A phenylalanine, set in a loop just ahead of a glycine and a cysteine, is the most distinctive residue of this site on Ferredoxin-3 from Desulfitobacteriaceae. The binder is a nanobody of 119 residues. All structures here are models, and the effects on binding are predicted from them rather than measured.

Target: MIDCRTFGGFSWTPLYVETIDKDKCFGCGRCVKLCVQKCLGLESFEDDEGTERHVAVIVSKDQCIGCQSCGSVCVRKAHTFKAKSA

Starting nanobody: QVQLVESGGGLVQAGGSLRLSCAASGSISSIVEMGWYRQAPGKQRELVAAIYSDGTILYADSVKGRFTISRDNAKNTVYLQMNSLKPGDTAVYYCNLDRLKYYYIDEYWGQGTQVTVSS

In silico complex, binder last:
Amino acid sequence: MIDCRTFGGFSWTPLYVETIDKDKCFGCGRCVKLCVQKCLGLESFEDDEGTERHVAVIVSKDQCIGCQSCGSVCVRKAHTFKAKSA
Amino acid sequence: QVQLVESGGGLVQAGGSLRLSCAASGSISSIVEMGWYRQAPGKQRELVAAIYSDGTILYADSVKGRFTISRDNAKNTVYLQMNSLKPGDTAVYYCNLDRLKYYYIDEYWGQGTQVTVSS
């Protein structure tokens, strides 16, 4: 477990983006825009009805710092997060 | 490149209605979102209504039941029907379009149209 602290010394735990639930995500792109580490992107796909849809995807997990802001901005709570194995 | 042309703003008495239009032209494939934001004096720009590629619609709580967003896909035009207007709706309304380019989102904004609601 990585031990991180705020400026005031309070402990916090990085939890790194693990999955994005395709069934919950409607492709609004807020998490993609928010992520300063550019870990996320959008992809387009065509559903069974032929409608173009968008979904957030993890494009560079190695850049993730574990801030979890992408989950906080998601109105559909589509993100899961996982601690880094120490 | 995407160009957004807004129309329909103006001065209206409280309780009245306005209909905003925004036509998109240019390289408009892979639209993620079209929508309306507003900015009142001294406030930050806020979402009013947005429609996404799968048909999902979001409204700000303050406009639910009074405003309706719709889209004409053939014309790449988005409309905002604004009913039961209140003085608190006074703001510059901006059309917004988000377009997917690879994994990245390109944001496009109109120049804004003033909506003023007198009491």

Numbering is sequential along each chain and follows no antibody scheme. At the outset, the nanobody's CDR2 covers the target's Phe26, Arg53 and His54, CDR1 rests on Leu42 and His54, and CDR3 stretches from the helix bearing Lys33 to the strand bearing Leu42 and Glu43. Each step modifies the current lead, the best design so far.

## Step 1: D54N

D54N, in CDR2, is predicted to be neutral. Asn54 gives up the salt bridge to the target's Arg53 but still packs there and adds Phe26, while the binder's Tyr103 loses its hydrogen bond to Glu43. The charge seems dispensable, but the lead keeps Asp54.

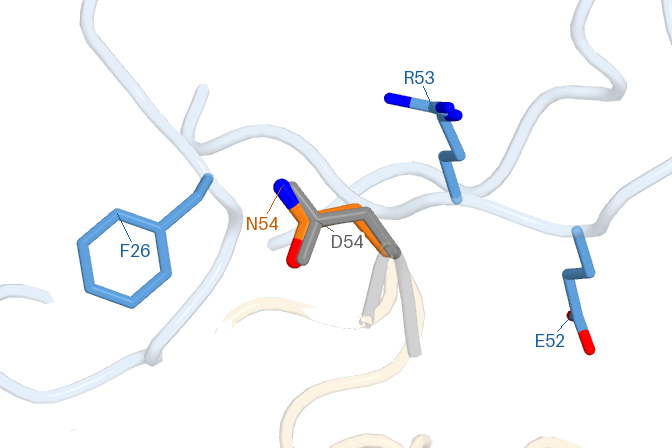
D54N beside target Phe26 and Arg53, with the old side chain gray, the new one orange and target residues blue. Dashes in these pictures mark polar contacts in a single prediction; the text goes by what most predictions agree on, which may be fewer bonds.

## Step 2: S30F

With S30F in CDR1, computed binding goes down. Ser30 only grazes the target's Glu52 and His54, and the variant cannot be placed reliably. A rigid ring may suit this polar edge poorly.

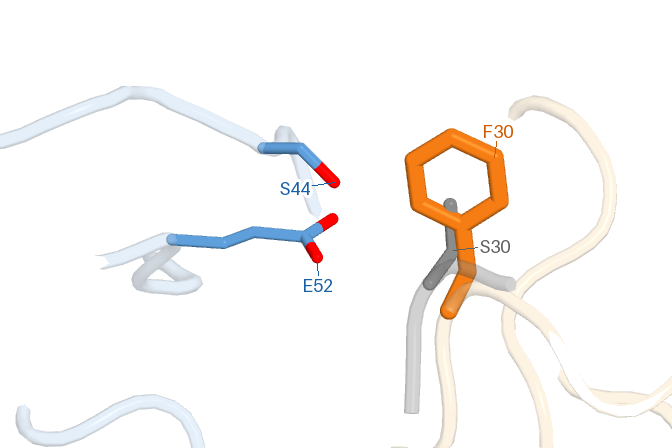
S30F near target Ser44 and Glu52.

## Step 3: V32I

V32I, also in CDR1, is predicted to be tolerated, without gain. Isoleucine lies against the target's Leu42 and His54 as valine does, its extra carbon finding no new partner. Valine stays.

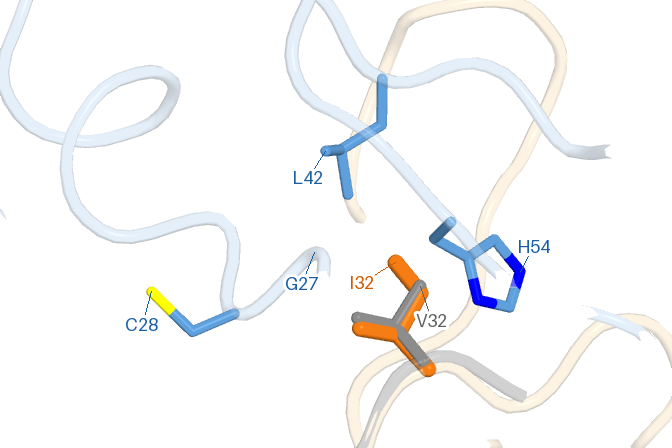
V32I among target Cys28, Leu42 and His54.

## Step 4: Y52W

Predicted affinity falls with Y52W in CDR2. Tyr52 sits against the target's Phe26 and Cys28, whereas tryptophan yields no dependable arrangement, perhaps because its double ring crowds that loop.

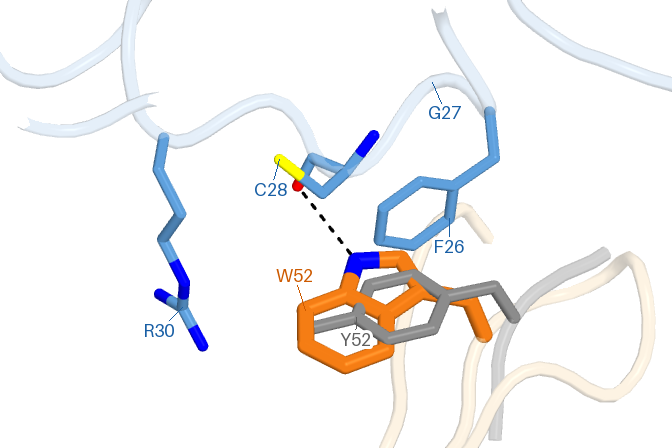
Y52W beside target Phe26, Cys28 and Arg30.

## Step 5: S30K

S30K leaves computed binding about level and is not kept. Lysine brushes the target's Ser44 and Glu52 without forming a salt bridge, and the binder's Leu100 loses contact with His54. A flexible chain can presumably escape toward solvent.

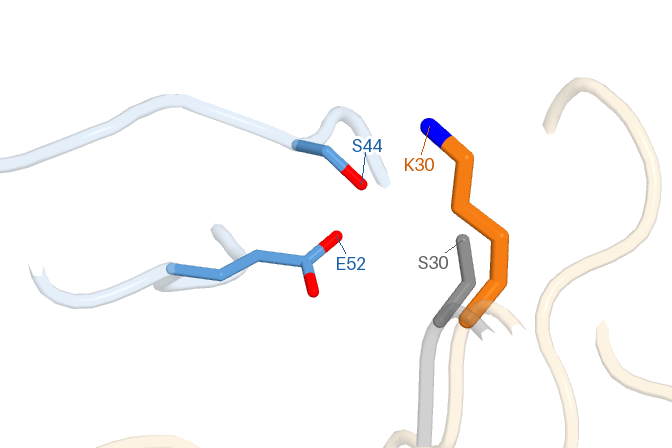
S30K near target Ser44 and Glu52.

## Step 6: Y52H

Y52H is predicted to be beneficial and gives a new lead. The smaller ring leaves the target's Cys28, packs against Phe26, Gly27 and His54, and hydrogen-bonds to His54 and the Phe26 backbone.

Elsewhere, the binder's Glu33 gains a salt bridge and its framework Tyr37 a hydrogen bond, both to the target's Arg30, and Leu58 reaches Val75. The binder's Leu100 loses Glu43 and His54, and Glu107 its salt bridge to Lys33. A compact, polar ring apparently lets the nanobody settle differently.

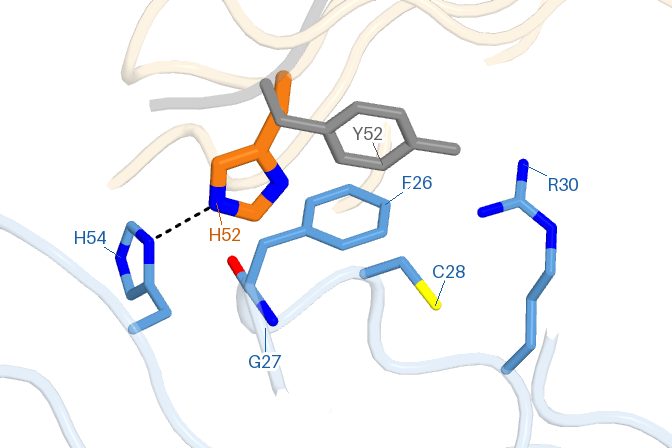
Y52H among target Phe26, Gly27, Cys28, Arg30 and His54.

## Step 7: D54Y

D54Y is predicted to be strongly deleterious. It removes the aspartate paired with the target's Arg53, and no trustworthy model results. Since asparagine was tolerated earlier, lost charge alone is an unlikely cause; the ring may fit badly among its present neighbors.

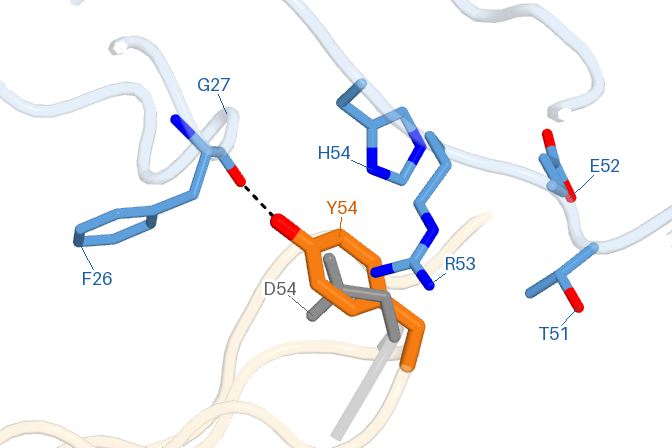
D54Y near target Phe26, Arg53 and His54.

## Step 8: V32S, S53L and D54E

Computed binding goes down steeply when V32S, S53L and D54E are combined. They shrink the side chain resting on the target's Leu42, remove a hydroxyl bonded to His54 and lengthen the acid facing Arg53. The complex is too uncertain to interpret, and no single change can be blamed.

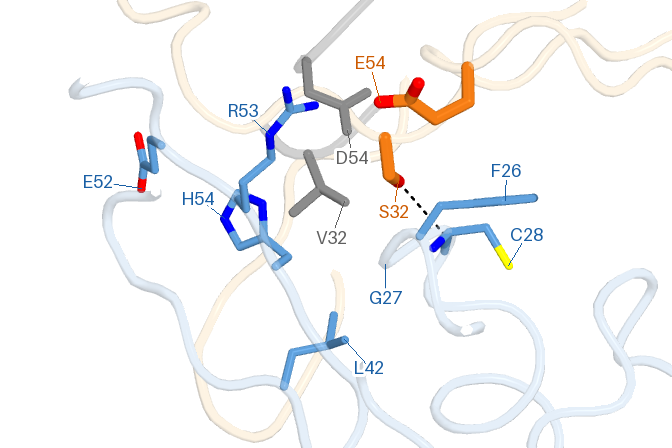
V32S and D54E with target Phe26, Leu42, Arg53 and His54.

## Step 9: Y103F

Y103F, in CDR3, is predicted to be neutral. Phenylalanine preserves the backbone hydrogen bond to the target's Leu42 and the packing on Glu43 and Val59, and adds Val57. The hydroxyl appears to contribute little, though the lead retains tyrosine.

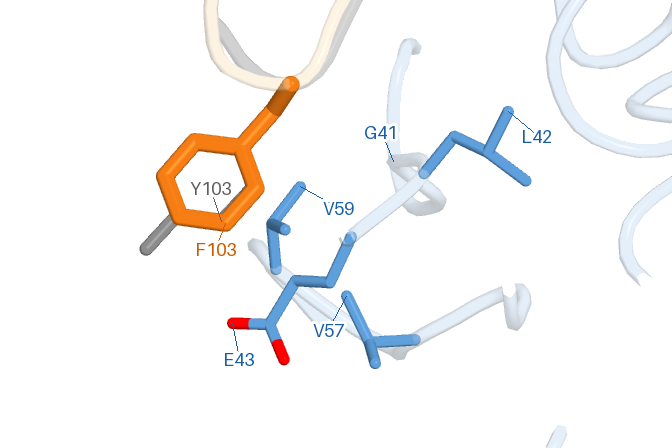
Y103F against target Leu42, Glu43, Val57 and Val59.

## Step 10: E33Q

Predicted binding is far weaker after E33Q in CDR1. Glutamine has nearly the shape of glutamate but cannot form its salt bridge with the target's Arg30, and the variant finds no reliable placement. This charge pair probably anchors the interface.

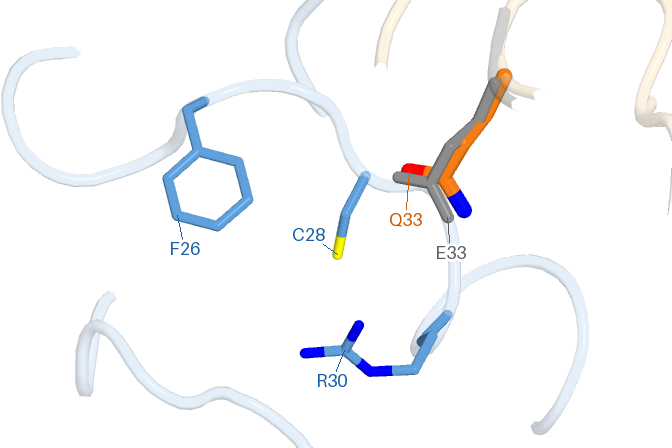
E33Q near target Phe26, Cys28 and Arg30.

## Step 11: Y104R

With Y104R in CDR3, predicted affinity rises, and the change enters the lead. Neither residue holds a steady contact with the target here, so the contacts do not explain the gain.

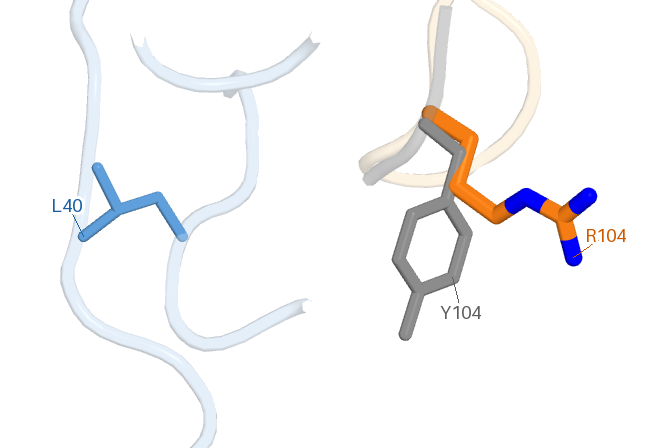
Y104R near target Leu40.

## Step 12: V32N

V32N is predicted to be severely damaging. Valine's packing on the target's Leu42 and His54 gives way to an uncertain complex. Given that isoleucine was tolerated, the position seems to need a nonpolar side chain.

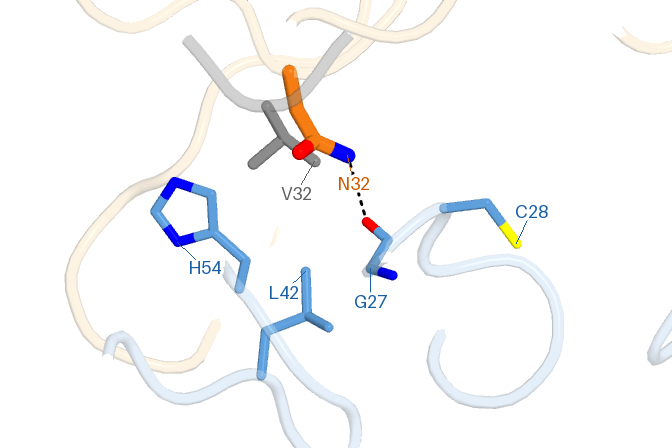
V32N among target Cys28, Leu42 and His54.

## Step 13: S53D

S53D, in CDR2, sends computed binding sharply down. Serine hydrogen-bonds to the target's His54, while the aspartate variant has no credible placement. With CDR2 otherwise unchanged, a second acid beside the binder's Asp54 may be hard to accommodate.

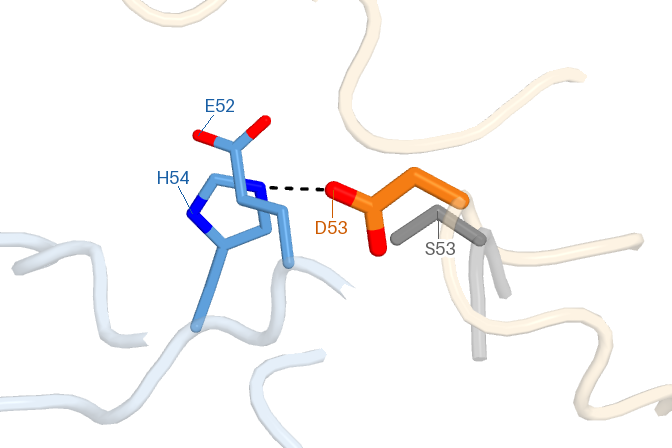
S53D near target Glu52 and His54.

## Step 14: D54Y

D54Y, now on the lead carrying Arg104, again makes predicted binding much weaker. Tyrosine packs on the target's Arg53 without the salt bridge. The binder's His52 gains Cys28 but loses Gly27 and its bond to the Phe26 backbone, and the binder's Val32 leaves His54. The ring seems to unsettle nearby contacts.

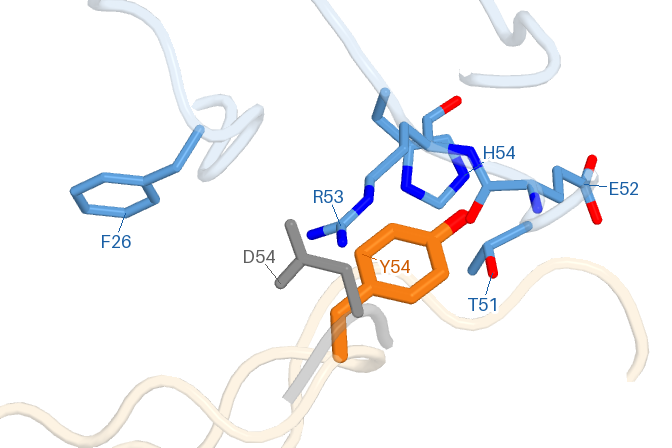
D54Y with target Phe26, Arg53 and His54.

## Step 15: R99I

R99I, in CDR3, is predicted to be deleterious. Neither side chain engages the target consistently, leaving the loss unexplained, although loop shape or overall charge could matter.

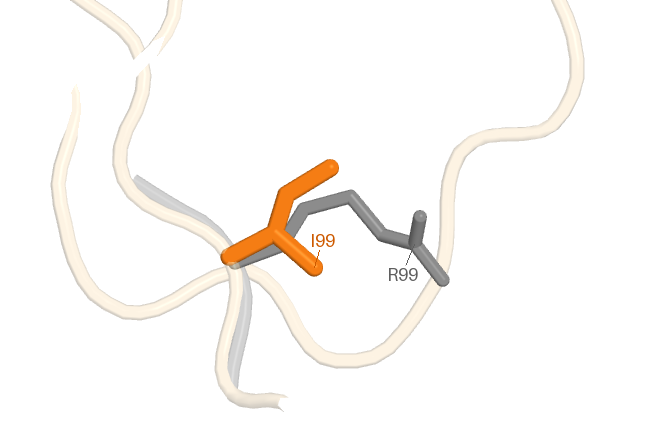
R99I, with no target residue close enough to draw.

## Step 16: S53T, T56R and E107D

Predicted affinity falls under S53T, T56R and E107D together. Thr53 loses serine's hydrogen bond to the target's His54. Arg56 still covers Phe26 but brings positive charge close to the target's Arg53, while Asp107 stays on Lys33.

The binder's His52 stops packing on Phe26 and Gly27 and moves its backbone-directed bond from the former to the latter; Leu47 picks up Arg30. Repulsion and the lost bond are plausible causes, but cannot be separated.

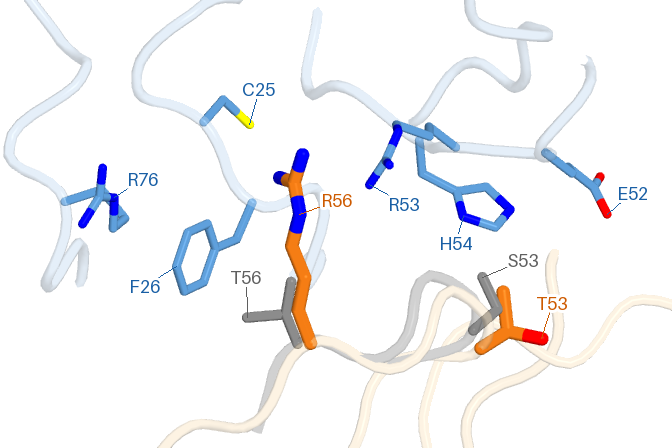
T56R and S53T near target Phe26, Glu52, Arg53 and His54.

## Step 17: Y103S

Computed binding holds about steady with Y103S, which is not adopted. Serine forfeits the ring's packing on the target's Glu43, Val57 and Val59 and the hydrogen bond to Glu43, yet keeps the backbone bond to Leu42. The main chain probably does the important work here.

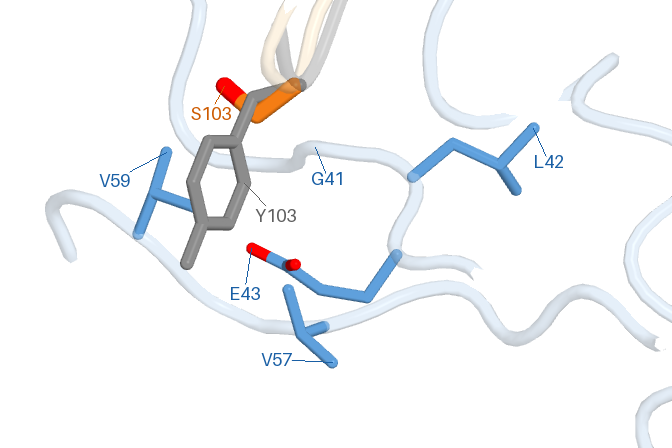
Y103S beside target Leu42, Glu43, Val57 and Val59.

## Step 18: S53D, D54Y and T56I

Together, S53D, D54Y and T56I are predicted to be advantageous, and all three are kept. Asp53 packs on the target's Arg53 and hydrogen-bonds to both the side chain and backbone of His54. Tyr54 trades the salt bridge for packing on Phe26 and Arg53, and Ile56 gives Phe26 a nonpolar neighbor.

The binder's Ser30 gains hydrogen bonds to Glu52 and His54, and its Val32 reaches Cys28, although His52 loses Gly27 and its bonds to Phe26 and His54. Singly, S53D and D54Y each weakened predicted binding greatly. Together they may succeed by relocating the loop's negative charge instead of doubling or removing it. T56I is never tested alone, so its share is unknown.

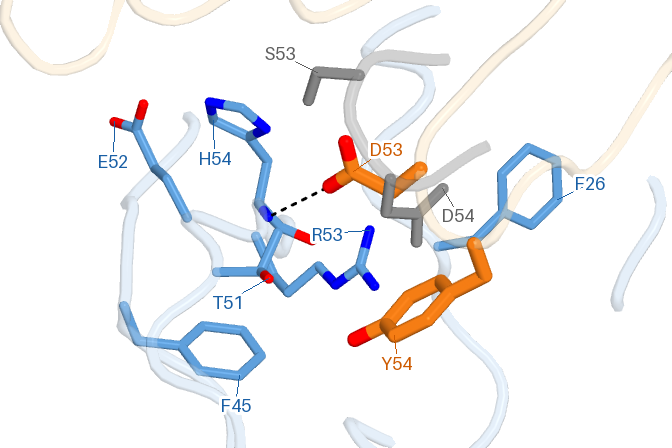
D54Y and S53D among target Phe26, Glu52, Arg53 and His54.

## What the target favors

The best design carries Y52H, S53D, D54Y, T56I and Y104R, and its predicted binding is far stronger than at the start. In its confidently modelled interface, His52 hydrogen-bonds to the target's Arg30, and Arg104 to the backbone of Leu40.

Final nanobody: QVQLVESGGGLVQAGGSLRLSCAASGSISSIVEMGWYRQAPGKQRELVAAIHDYGIILYADSVKGRFTISRDNAKNTVYLQMNSLKPGDTAVYYCNLDRLKYYRIDEYWGQGTQVTVSS

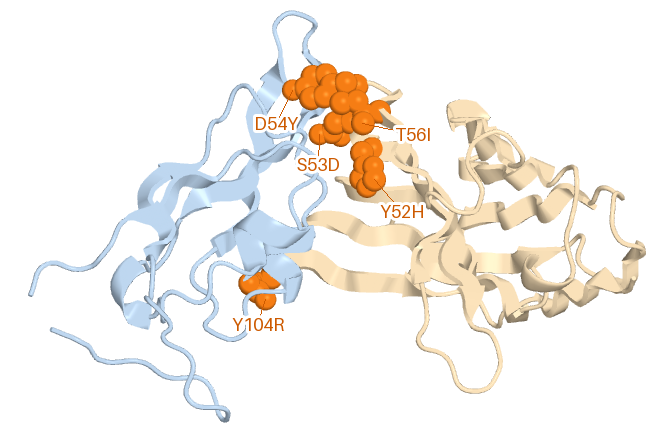
The final complex, with the target pale blue, the binder pale orange and the changed side chains as orange spheres.

The predictions favor surrounding the target's Phe26 with a compact histidine at binder position 52 and aromatic or aliphatic groups at 54, 56 and 58. Tyr54 is favored only in company with Asp53, which bonds to the target's His54, and Ile56. The target's Arg30 calls for an acid at binder position 33, and Leu42 for valine or isoleucine at 32 and a backbone partner at 103, where the side chain can vary. Arginine is preferred at 99 and 104, for unclear reasons. The binder's Asp98 and Glu107 pair with Lys33, and Leu100 and Ile105 pack on Leu42, though none is tested singly.

The predictions disfavor bulky rings at binder positions 30 and 52, a polar residue at 32, loss of the charge at 33, S53D or D54Y alone and, more tentatively, positive charge near the target's Arg53.